**An antibody Fv on the helical face of Osmia CHCHD7**

The surface we are looking at is mostly helix. It offers threonines, a histidine and a few greasy side chains, with lysines and an arginine among them, and a short aromatic stretch from further along the chain completes the patch. It belongs to coiled-coil-helix-coiled-coil-helix domain-containing protein 7 from Osmia, and the binder covering it is an antibody Fv. The structures are models, and every verdict on binding is likewise computed from a predicted interface; none of it is measured.

Target sequence: MSKFKERAEQNLNARKQFTRNQEVENPCWKEHNISLKCLDKNNYDYEKCTLHFENYKTCKTFWKHVVTDRTIRNIQPALPLPEDREKVKAQYFS

Starting template, heavy and light variable domains: VH: QVQLQESGPGLVKPSETLSLTCTVSGGSDDFATSTWIRQPPGKGLEWIGYIFLEGIFHYNPSLKSRVTISVDTSKSQFSLKLSSVTAADTAVYYCATIVETGGSPDDVTIVWGHGTTVTVSS VL: DIQMTQSPSSVSASVGDRVTITCRASQGIDGALAWYQQKPGKAPKLLIYAASKLQSGVPSRFSGSGSGTDFTLTISSLQPEDFATYYCQQLNNPPYTFGQGTKVEIK

Backbone model:
């Protein structure tokens, strides 16, 4: 078996685990990455990316408040797992 | 530290609309849960209703058709309107919100305003 | 609607006494229960949430227990500042109803 293929699979699995860990801990991981990609595209001209920064901030504020609401109501986990977040979000907007 | 303060007329005539404002200060200018509670003189606490951000809301069914809770995030305020009041609506009115304490998401409290007395009388 | 029934309605006790207040829900509330202390002319203060979680800054002589429909607030050794009215509130399903209150007063 090729050691090159084995190392390539290990690197891919490590990236998938890192991404999963970021998504579990940061409900706004995607919004964060969109802001970073905007900066990369615009040579770190922050003024061109203001809407993405505001969107990230708004996302973080929303999920912070969802977590505090679920904590006081004894709902666990207080931060929903990534796969549950669209359903939970809909409960707070319906 | 987050602080809440109720304001509005202390005397309201029967059949009119009671209108109160809760001003949020002393922290982040965002607040999630906009809750109203009342306490008639010498009696217990009655939950009136709440709104989460500007989205989902629930009102006490006993008051539902008479209650409106609204939010103005630009002024860091939320308000209560209670229509068609009677003497039974005489109470101390409290606003409340849920906040994080101590810098940990596992450490929460409910912050209450100081209360404002509303008397319904001719 | 979930009805919350507190007992007793009042307790006459001395400093150092163990005080127990119960709160019964008309249906299961999944431990979504808060306890409040209210002194005359003041807003209620949260003591315990999620049935047993002590709010930061609340003395350890306060404890909460229970599950399902039956919940208890215990003050292990009553202090002069604990003479107040205590309320439970369910936070499981709207309307988020309160118990009728329990007044703890000096004997």
């Amino acid at each position: 078996m090729s050691k090159f293929k084995e190392r390539a699979e290990q690197n891919l699995n490590a990236r998938k685990q890192f991404t999963r860990n970021q998504e579990v801990e940061n409900p706004c991981w995607k919004e964060h990455n969109i802001s970073l990609k905007c900066l990369d595209k615009n040579n770190y001209d922050y003024e061109k990316c203001t809407l993405h920064f505001e969107n990230y901030k708004t996302c973080k504020t929303f999920w912070k408040h969802v977590v505090t609401d679920r904590t006081i109501r004894n709902i666990q986990p207080a931060l929903p797992l990534p796969e549950d977040r669209e359903k939970v979000k809909a409960q707070y907007f319906s | 530290q987050v602080q809440l303060q109720e304001s509005g007329p202390g005397l309201v005539k029967p059949s009119e609309t009671l209108s109160l404002t809760c001003t949020v200060s002393g922290g982040s200018d965002d607040f999630a849960t906009s809750t109203w509670i009342r306490q008639p003189p010498g009696k217990g606490l009655e939950w009136i209703g709440y709104i989460f951000l500007e989205g989902i809301f629930h009102y006490n069914p006993s008051l539902k058709s008479r209650v409106t809770i609204s939010v103005d995030t630009s002024k860091s305020q939320f308000s209560l309107k209670l229509s068609s009041v009677t003497a039974a609506d005489t109470a101390v009115y409290y606003c409340a919100t849920i906040v994080e304490t101590g810098g940990s998401p596992d450490d929460v409290t409910i912050v209450w305003g100081h209360g404002t007395t509303v008397t319904v009388s001719s | 609607d979930i009805q919350m029934t507190q007992s007793p309605s009042s307790v006459s006790a001395s400093v150092g006494d163990r005080v127990t207040i119960t709160c019964r829900a008309s249906q299961g509330i999944d431990g979504a229960l808060a306890w409040y202390q209210q002194k005359p002319g003041k807003a209620p203060k949260l003591l315990i949430y999620a049935a047993s979680k002590l709010q930061s800054g609340v003395p350890s002589r306060f404890s909460g227990s229970g599950s399902g429909t039956d919940f208890t607030l215990t003050i292990s050794s009553l202090q002069p500042e604990d003479f107040a009215t205590y309320y439970c509130q369910q936070l499981n399903n709207p309307p988020y109803t309160f118990g009728q209150g329990t007044k703890v007063e000096i004997k």

HC is the heavy chain and LC the light chain, each numbered straight along the sequence shown. In the starting model, HC F52 touches target F62, H65, V66, D69 and Y92. HC I98 and V108 rest on T68 and I72, with V108 also reaching T71. The light chain covers the other end, where LC Y96 holds R73 and LC D30 and A50 meet N74. At each step, the mutations are made on the template, meaning the best design so far.

1. Step 1 carries LC L91→S/Y96→F. The variant's predicted grip on the target is looser than before, so the template stays. In the template, LC Y96 both touches target R73 and hydrogen-bonds to it, while LC L91 only grazes I72 and R73. In the variant, S91 gains a backbone hydrogen bond to R73, but F96 merely brushes that arginine. Phenylalanine has no hydroxyl, and losing that polar link probably contributes, though the two mutations are not separated.

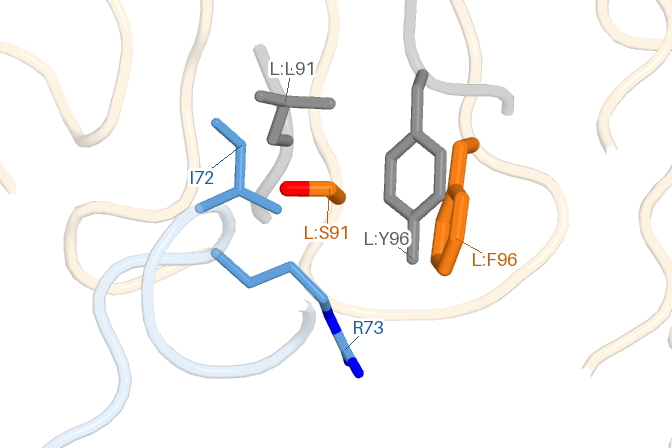
LC L91→S and Y96→F beside target I72 and R73, with the old side chains in gray, the new ones in orange and the target's residues in blue. Dashes in these pictures mark polar contacts in a single prediction; the text goes by what most predictions agree on, which may be fewer bonds.

2. Step 2 carries HC G55→E with LC D30→R/G31→Q. Relative to the template, the three together make the binder a poorer predicted binder, and they are dropped. LC D30 starts with a backbone hydrogen bond to target N74; R30 reaches the backbone of N74 with its side chain instead, and Q31 adds a hydrogen bond to N74. HC E55 grazes F93 where G55 grazed Y92. On paper the polar contacts have grown, so the contacts do not explain this result.

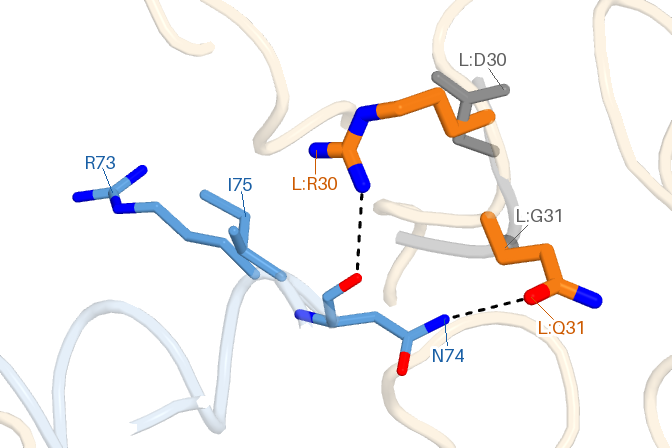
LC D30→R and G31→Q beside target R73, N74 and I75.

3. Step 3 carries HC F52→S with LC G31→A/A50→G/L91→D. The binder bearing them is predicted to underperform the template by a wide margin, and the template stands. The model finds no reliable placement for this variant, so there are no new contacts to read. What is at stake is clearer: HC F52 has the broadest contact in the template, and LC A50 rests on target N74. A small, polar serine probably cannot fill the greasy space beside F62, but four mutations share this result.

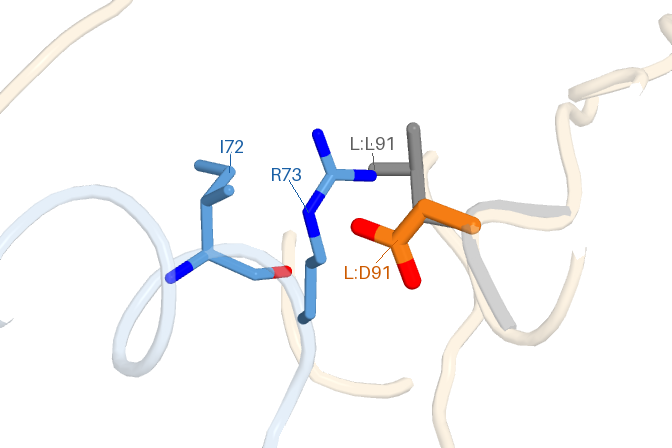
LC L91→D beside target I72 and R73, with the variant laid onto the earlier design's pose.

4. Step 4 carries HC T33→H with LC G31→K/A32→S. The variant's predicted grip is about as tight as before, and the template is kept. HC T33 only grazes target D69, whereas H33 touches H65 and D69 and hydrogen-bonds to T68 and to the backbone of H65. On the light chain, S32 swaps contact with R73 for a hydrogen bond to its backbone, D30 loses its backbone bond to N74, and Y96 no longer rests on R73. The gains on one chain may be offset by the losses on the other.

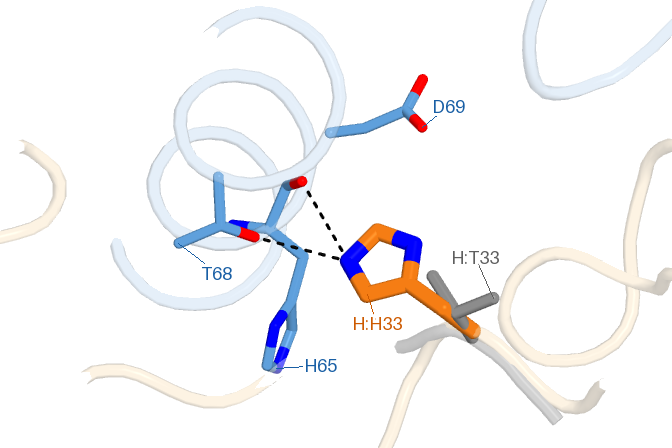
HC T33→H beside target H65, T68 and D69.

5. Step 5 carries HC I98→L/V108→P. Relative to the template, the pair makes a better predicted binder, and both mutations go forward. L98 keeps the contacts of I98 with target T68 and I72 and adds D69. P108 stays on T71 and I72 but leaves T68. Nearby, HC E100 gains a hydrogen bond to T68, while LC Y96 loses its hold on R73. Both new side chains remain nonpolar, which likely suits I72, though we cannot say which of them matters more.

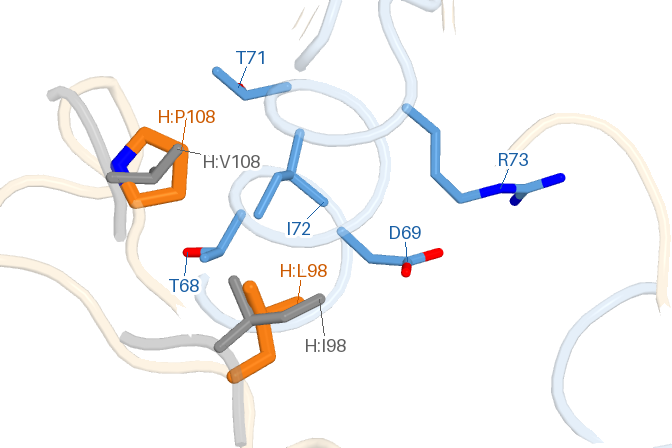
HC I98→L and V108→P beside target T68, D69, T71, I72 and R73.

6. Step 6 carries HC L98→G with LC G31→A. The binder bearing them is predicted to fall far behind the template, which is unchanged. No dependable pose emerges. HC L98 was touching target T68, D69 and I72, while LC G31 only grazed N74. Glycine has no side chain to offer those three residues, so the emptied spot at 98 is the likelier problem, although the alanine came along with it.

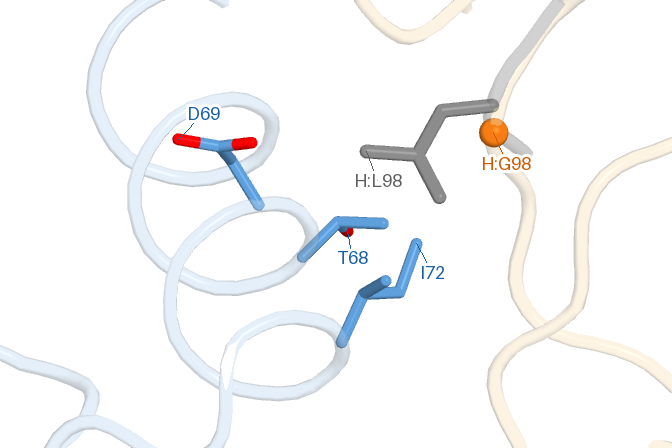
HC L98→G beside target T68, D69 and I72.

7. Step 7 carries HC A32→Y/T33→F/H58→K. The variant's predicted grip on the target is tighter than before, and all three mutations join the template. Y32 keeps the contact with target H65. F33 touches H65, D69 and Y92, where T33 had no steady contact, and K58 now grazes the stretch from Q91 to S94. HC F52 gives up V66, D69 and Y92 in the same model. The new ring at 33 seems to take over part of the ground F52 used to cover.

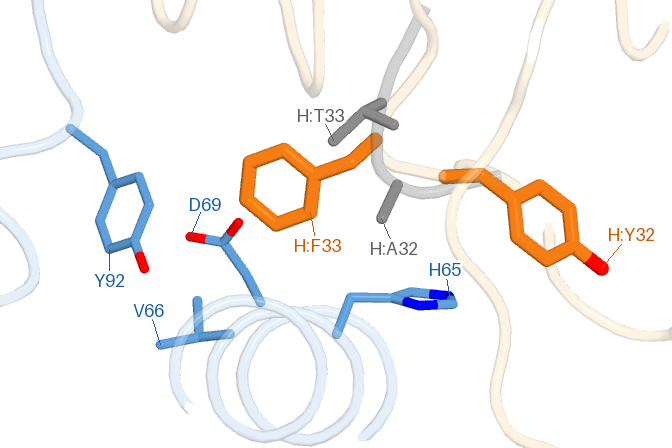
HC A32→Y and T33→F beside target H65, V66, D69 and Y92.

8. Step 8 carries HC D29→E/F57→W/L98→V/P105→R. Relative to the template, the set makes a far poorer predicted binder, and none of it is kept. All four positions were working: D29 formed a salt bridge with target K64 and a hydrogen bond to H65, F57 held S94, L98 sat on T68, D69 and I72, and P105 touched V67 with a backbone hydrogen bond to T71. The variant has no trustworthy pose. Charged arginine is an unlikely match for V67, but the blame cannot be divided.

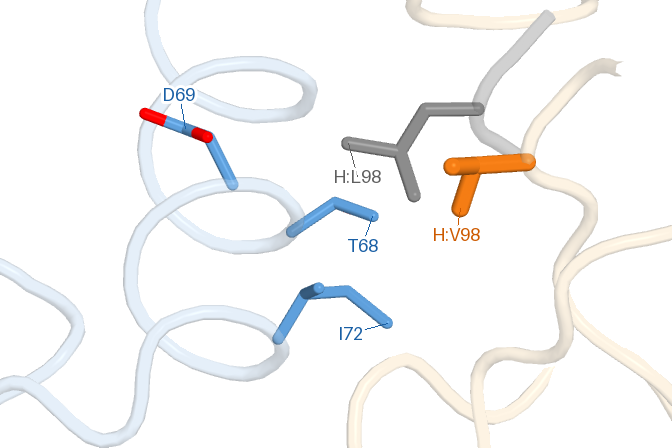
HC L98→V beside target T68, D69 and I72.

9. Step 9 carries HC F31→N/F33→H with LC A32→S. The binder bearing them is predicted to underperform the template badly, so the template remains. HC F31 had touched target T58, T61 and F62; N31 touches only H65. HC F33 had covered H65, D69 and Y92; H33 keeps only D69. HC D29 also lets go of T61 and H65. Replacing two large aromatic side chains with smaller, more polar ones probably costs greasy contact, and the partial return of HC F52 to V66 and Y92 does not make up for it.

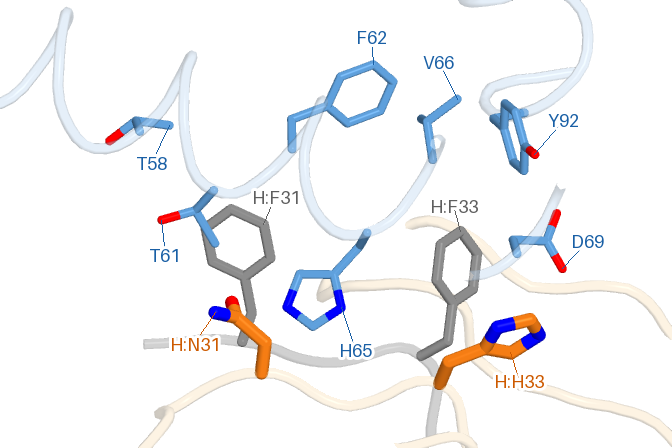
HC F31→N and F33→H beside target T58, T61, F62, H65, V66, D69 and Y92.

10. Step 10 carries HC F57→M/P105→S with LC L91→I/Y96→W. The variant's predicted grip is much looser than before, and the template holds. HC M57 loses target S94, HC S105 loses V67 and T71, and LC W96 loses the hydrogen bond to R73. LC I91 still touches I72 and R73, and HC K58 gains a hydrogen bond to the backbone of S94. HC D29 releases T61, K64 and H65 as well. With so many anchors gone together, the drop is easy to accept but impossible to assign.

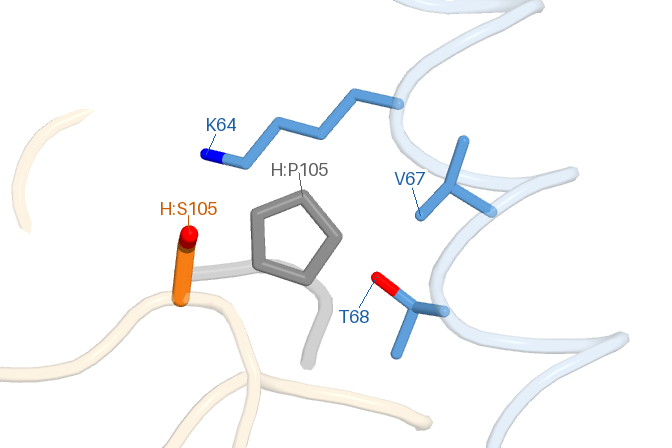
HC P105→S beside target K64, V67 and T68.

11. Step 11 carries HC I56→D with LC A32→Y. Relative to the template, they make a far poorer predicted binder, and they are set aside. HC I56 rests on target Y92 and F93, and LC A32 rests on R73. The variant yields no pose worth interpreting. A charged aspartate is probably a bad neighbor for two aromatic rings, but the larger tyrosine on the light chain could also be responsible.

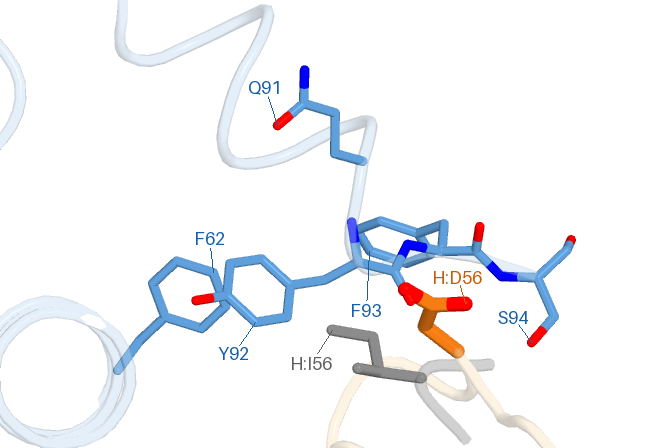
HC I56→D beside target F62, Q91, Y92, F93 and S94, with the variant laid onto the earlier design's pose.

12. Step 12 carries HC F31→V/L53→F/L98→F with LC D30→M. The binder bearing them is predicted to perform much like the template, which is retained. The binder shifts on the surface. V31 has no steady contact, but F53 now touches target T58, T61 and F62, the same three residues F31 held. F98 keeps only I72, and LC M30 loses N74. HC D29 moves its salt bridge from K64 to K57, and HC D30 picks up K64. One aromatic side chain appears to stand in for another, which may be why the total barely changes.

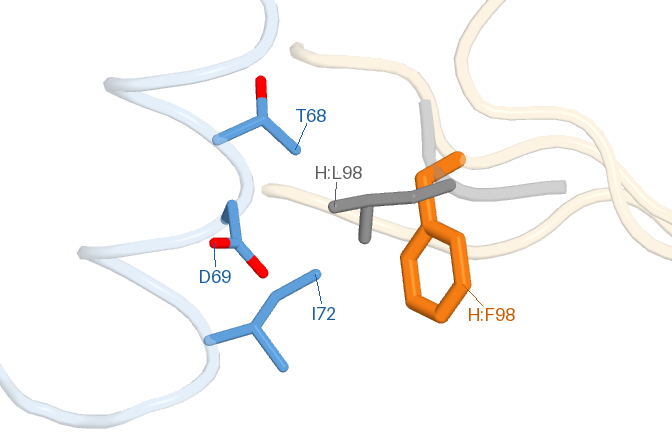
HC L98→F beside target T68, D69 and I72.

13. Step 13 carries HC F52→W/D106→Q. The variant's predicted grip on the target is looser than before, so the template stays. F52 touches target F62 and H65; W52 keeps H65 only. Q106 grazes V67 and T71, little different from D106. Meanwhile HC G55 and F57 lose their backbone hydrogen bonds to S94. Tryptophan's extra bulk may disturb this neighborhood, though the pairing leaves some doubt.

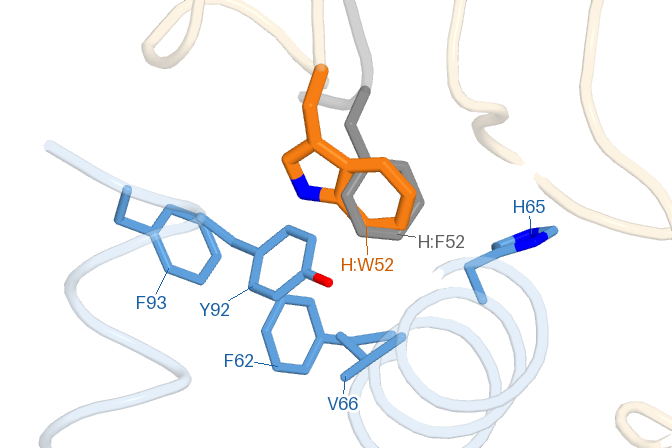
HC F52→W beside target F62, H65, V66, Y92 and F93.

14. Step 14 carries HC F31→D/F33→P with LC G31→K. Relative to the template, the trio makes a far poorer predicted binder and is not carried on. D31 only grazes target T61, and P33 keeps H65 but loses D69 and Y92. HC D29 releases T61, K64 and H65, while D30 forms a salt bridge with K64. LC K31 settles on N74. A charged side chain probably cannot replace the aromatic contact with F62.

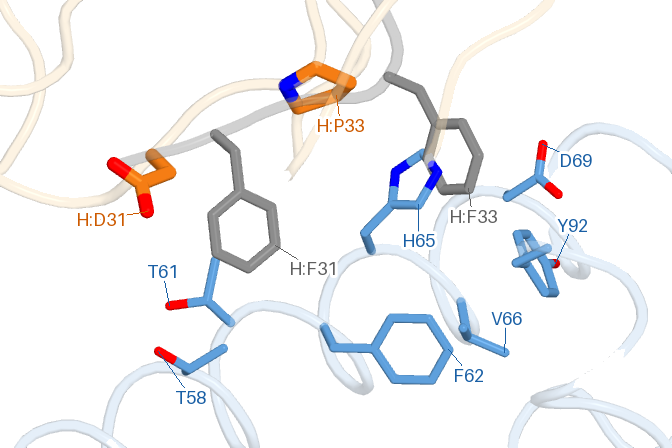
HC F31→D and F33→P beside target T58, T61, F62, H65, V66, D69 and Y92.

15. Step 15 carries HC F31→D with LC D30→G/N92→Y. The binder bearing them is predicted to trail the template by a large margin, and the template is unchanged. HC D31 has no steady contact, and HC D29 again loses target T61, K64 and H65. LC G30 drops the backbone bond to N74, while LC Y92 keeps the one to R73. The lost aromatic contact at HC 31 is again a plausible cause, this time with F33 intact.

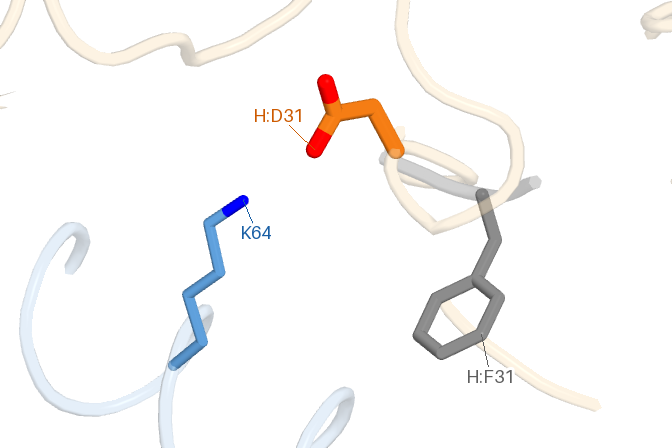
HC F31→D beside target K64, with the old binder laid onto the new pose.

16. Step 16 carries HC F52→L/V99→T/G102→D with LC Y96→D. The variant's predicted grip is tighter than before, and all four mutations enter the template. L52 keeps target F62 but leaves H65. T99 grazes T68 just as V99 did, and D102 has no steady contact. LC D96 replaces a hydrogen bond to R73 with a salt bridge, and HC K58 gains a hydrogen bond to the backbone of Q91. The opposite charges at LC 96 and R73 are a likely help, but no variant isolates them.

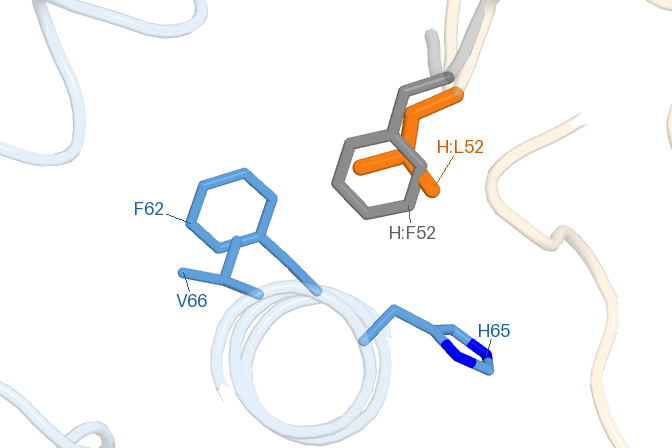
HC F52→L beside target F62, H65 and V66.

17. Step 17 carries HC E100→H with LC G31→T/A32→Y/A50→T. Relative to the template, the set makes a far poorer predicted binder, and it is rejected. HC E100 had touched target T68 and hydrogen-bonded to it, LC A32 rested on R73, and LC A50 rested on N74. The model gives no reliable pose. Larger side chains at LC 32 and 50 may crowd a close contact, but the histidine changes at the same time.

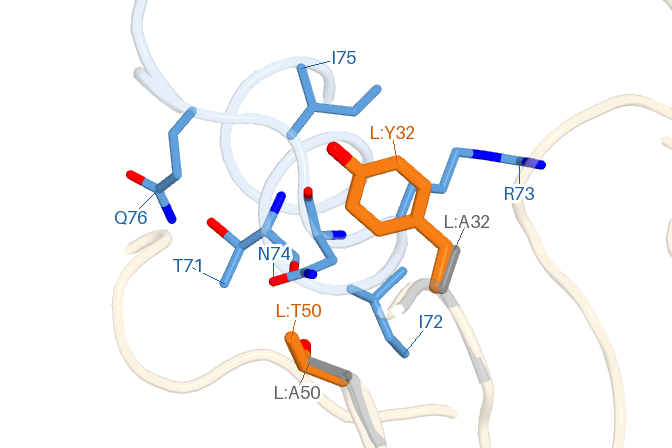
LC A32→Y and A50→T beside target T71, I72, R73, N74, I75 and Q76, with the variant laid onto the earlier design's pose.

The overall best is therefore the template as it stood after step 16, predicted to bind far better than the starting design.

Final design, heavy and light variable domains: VH: QVQLQESGPGLVKPSETLSLTCTVSGGSDDFYFSTWIRQPPGKGLEWIGYILLEGIFKYNPSLKSRVTISVDTSKSQFSLKLSSVTAADTAVYYCATLTETDGSPDDPTIVWGHGTTVTVSS VL: DIQMTQSPSSVSASVGDRVTITCRASQGIDGALAWYQQKPGKAPKLLIYAASKLQSGVPSRFSGSGSGTDFTLTISSLQPEDFATYYCQQLNNPPDTFGQGTKVEIK

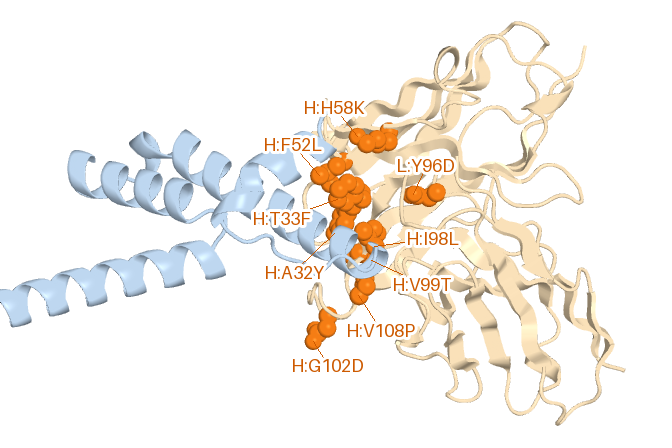
The whole final complex, with the target in pale blue, the binder in pale orange and the side chains that differ from the start shown as orange spheres.

So what does this target want from a binder? The predictions favor a heavy chain that brings large nonpolar side chains to the helix. HC F31 covers T58, T61 and F62, and polar or charged replacements there always came with large losses; valine held level only when L53→F arrived too. F33 is favored beside H65, D69 and Y92. Position 52 seems to want a nonpolar side chain of moderate size, with leucine in the best design and serine and tryptophan both in weaker sets. At 98, leucine suits T68, D69 and I72, while glycine looks like a poor choice.

Around the edges, the predictions favor keeping HC I56 on Y92 and F93, F57 on S94, and P105 by V67 and T71, though each was tested only in company. Charge pays where it meets its opposite: HC D29 with K64, HC D30 with K57, and LC D96 with R73. On the light chain, small residues at 32 and 50 are the safer choice against R73 and N74, since tyrosine at 32 appeared twice in sets that fell far behind. The things to avoid are polar or charged side chains facing the greasy patches, and empty space at HC 98.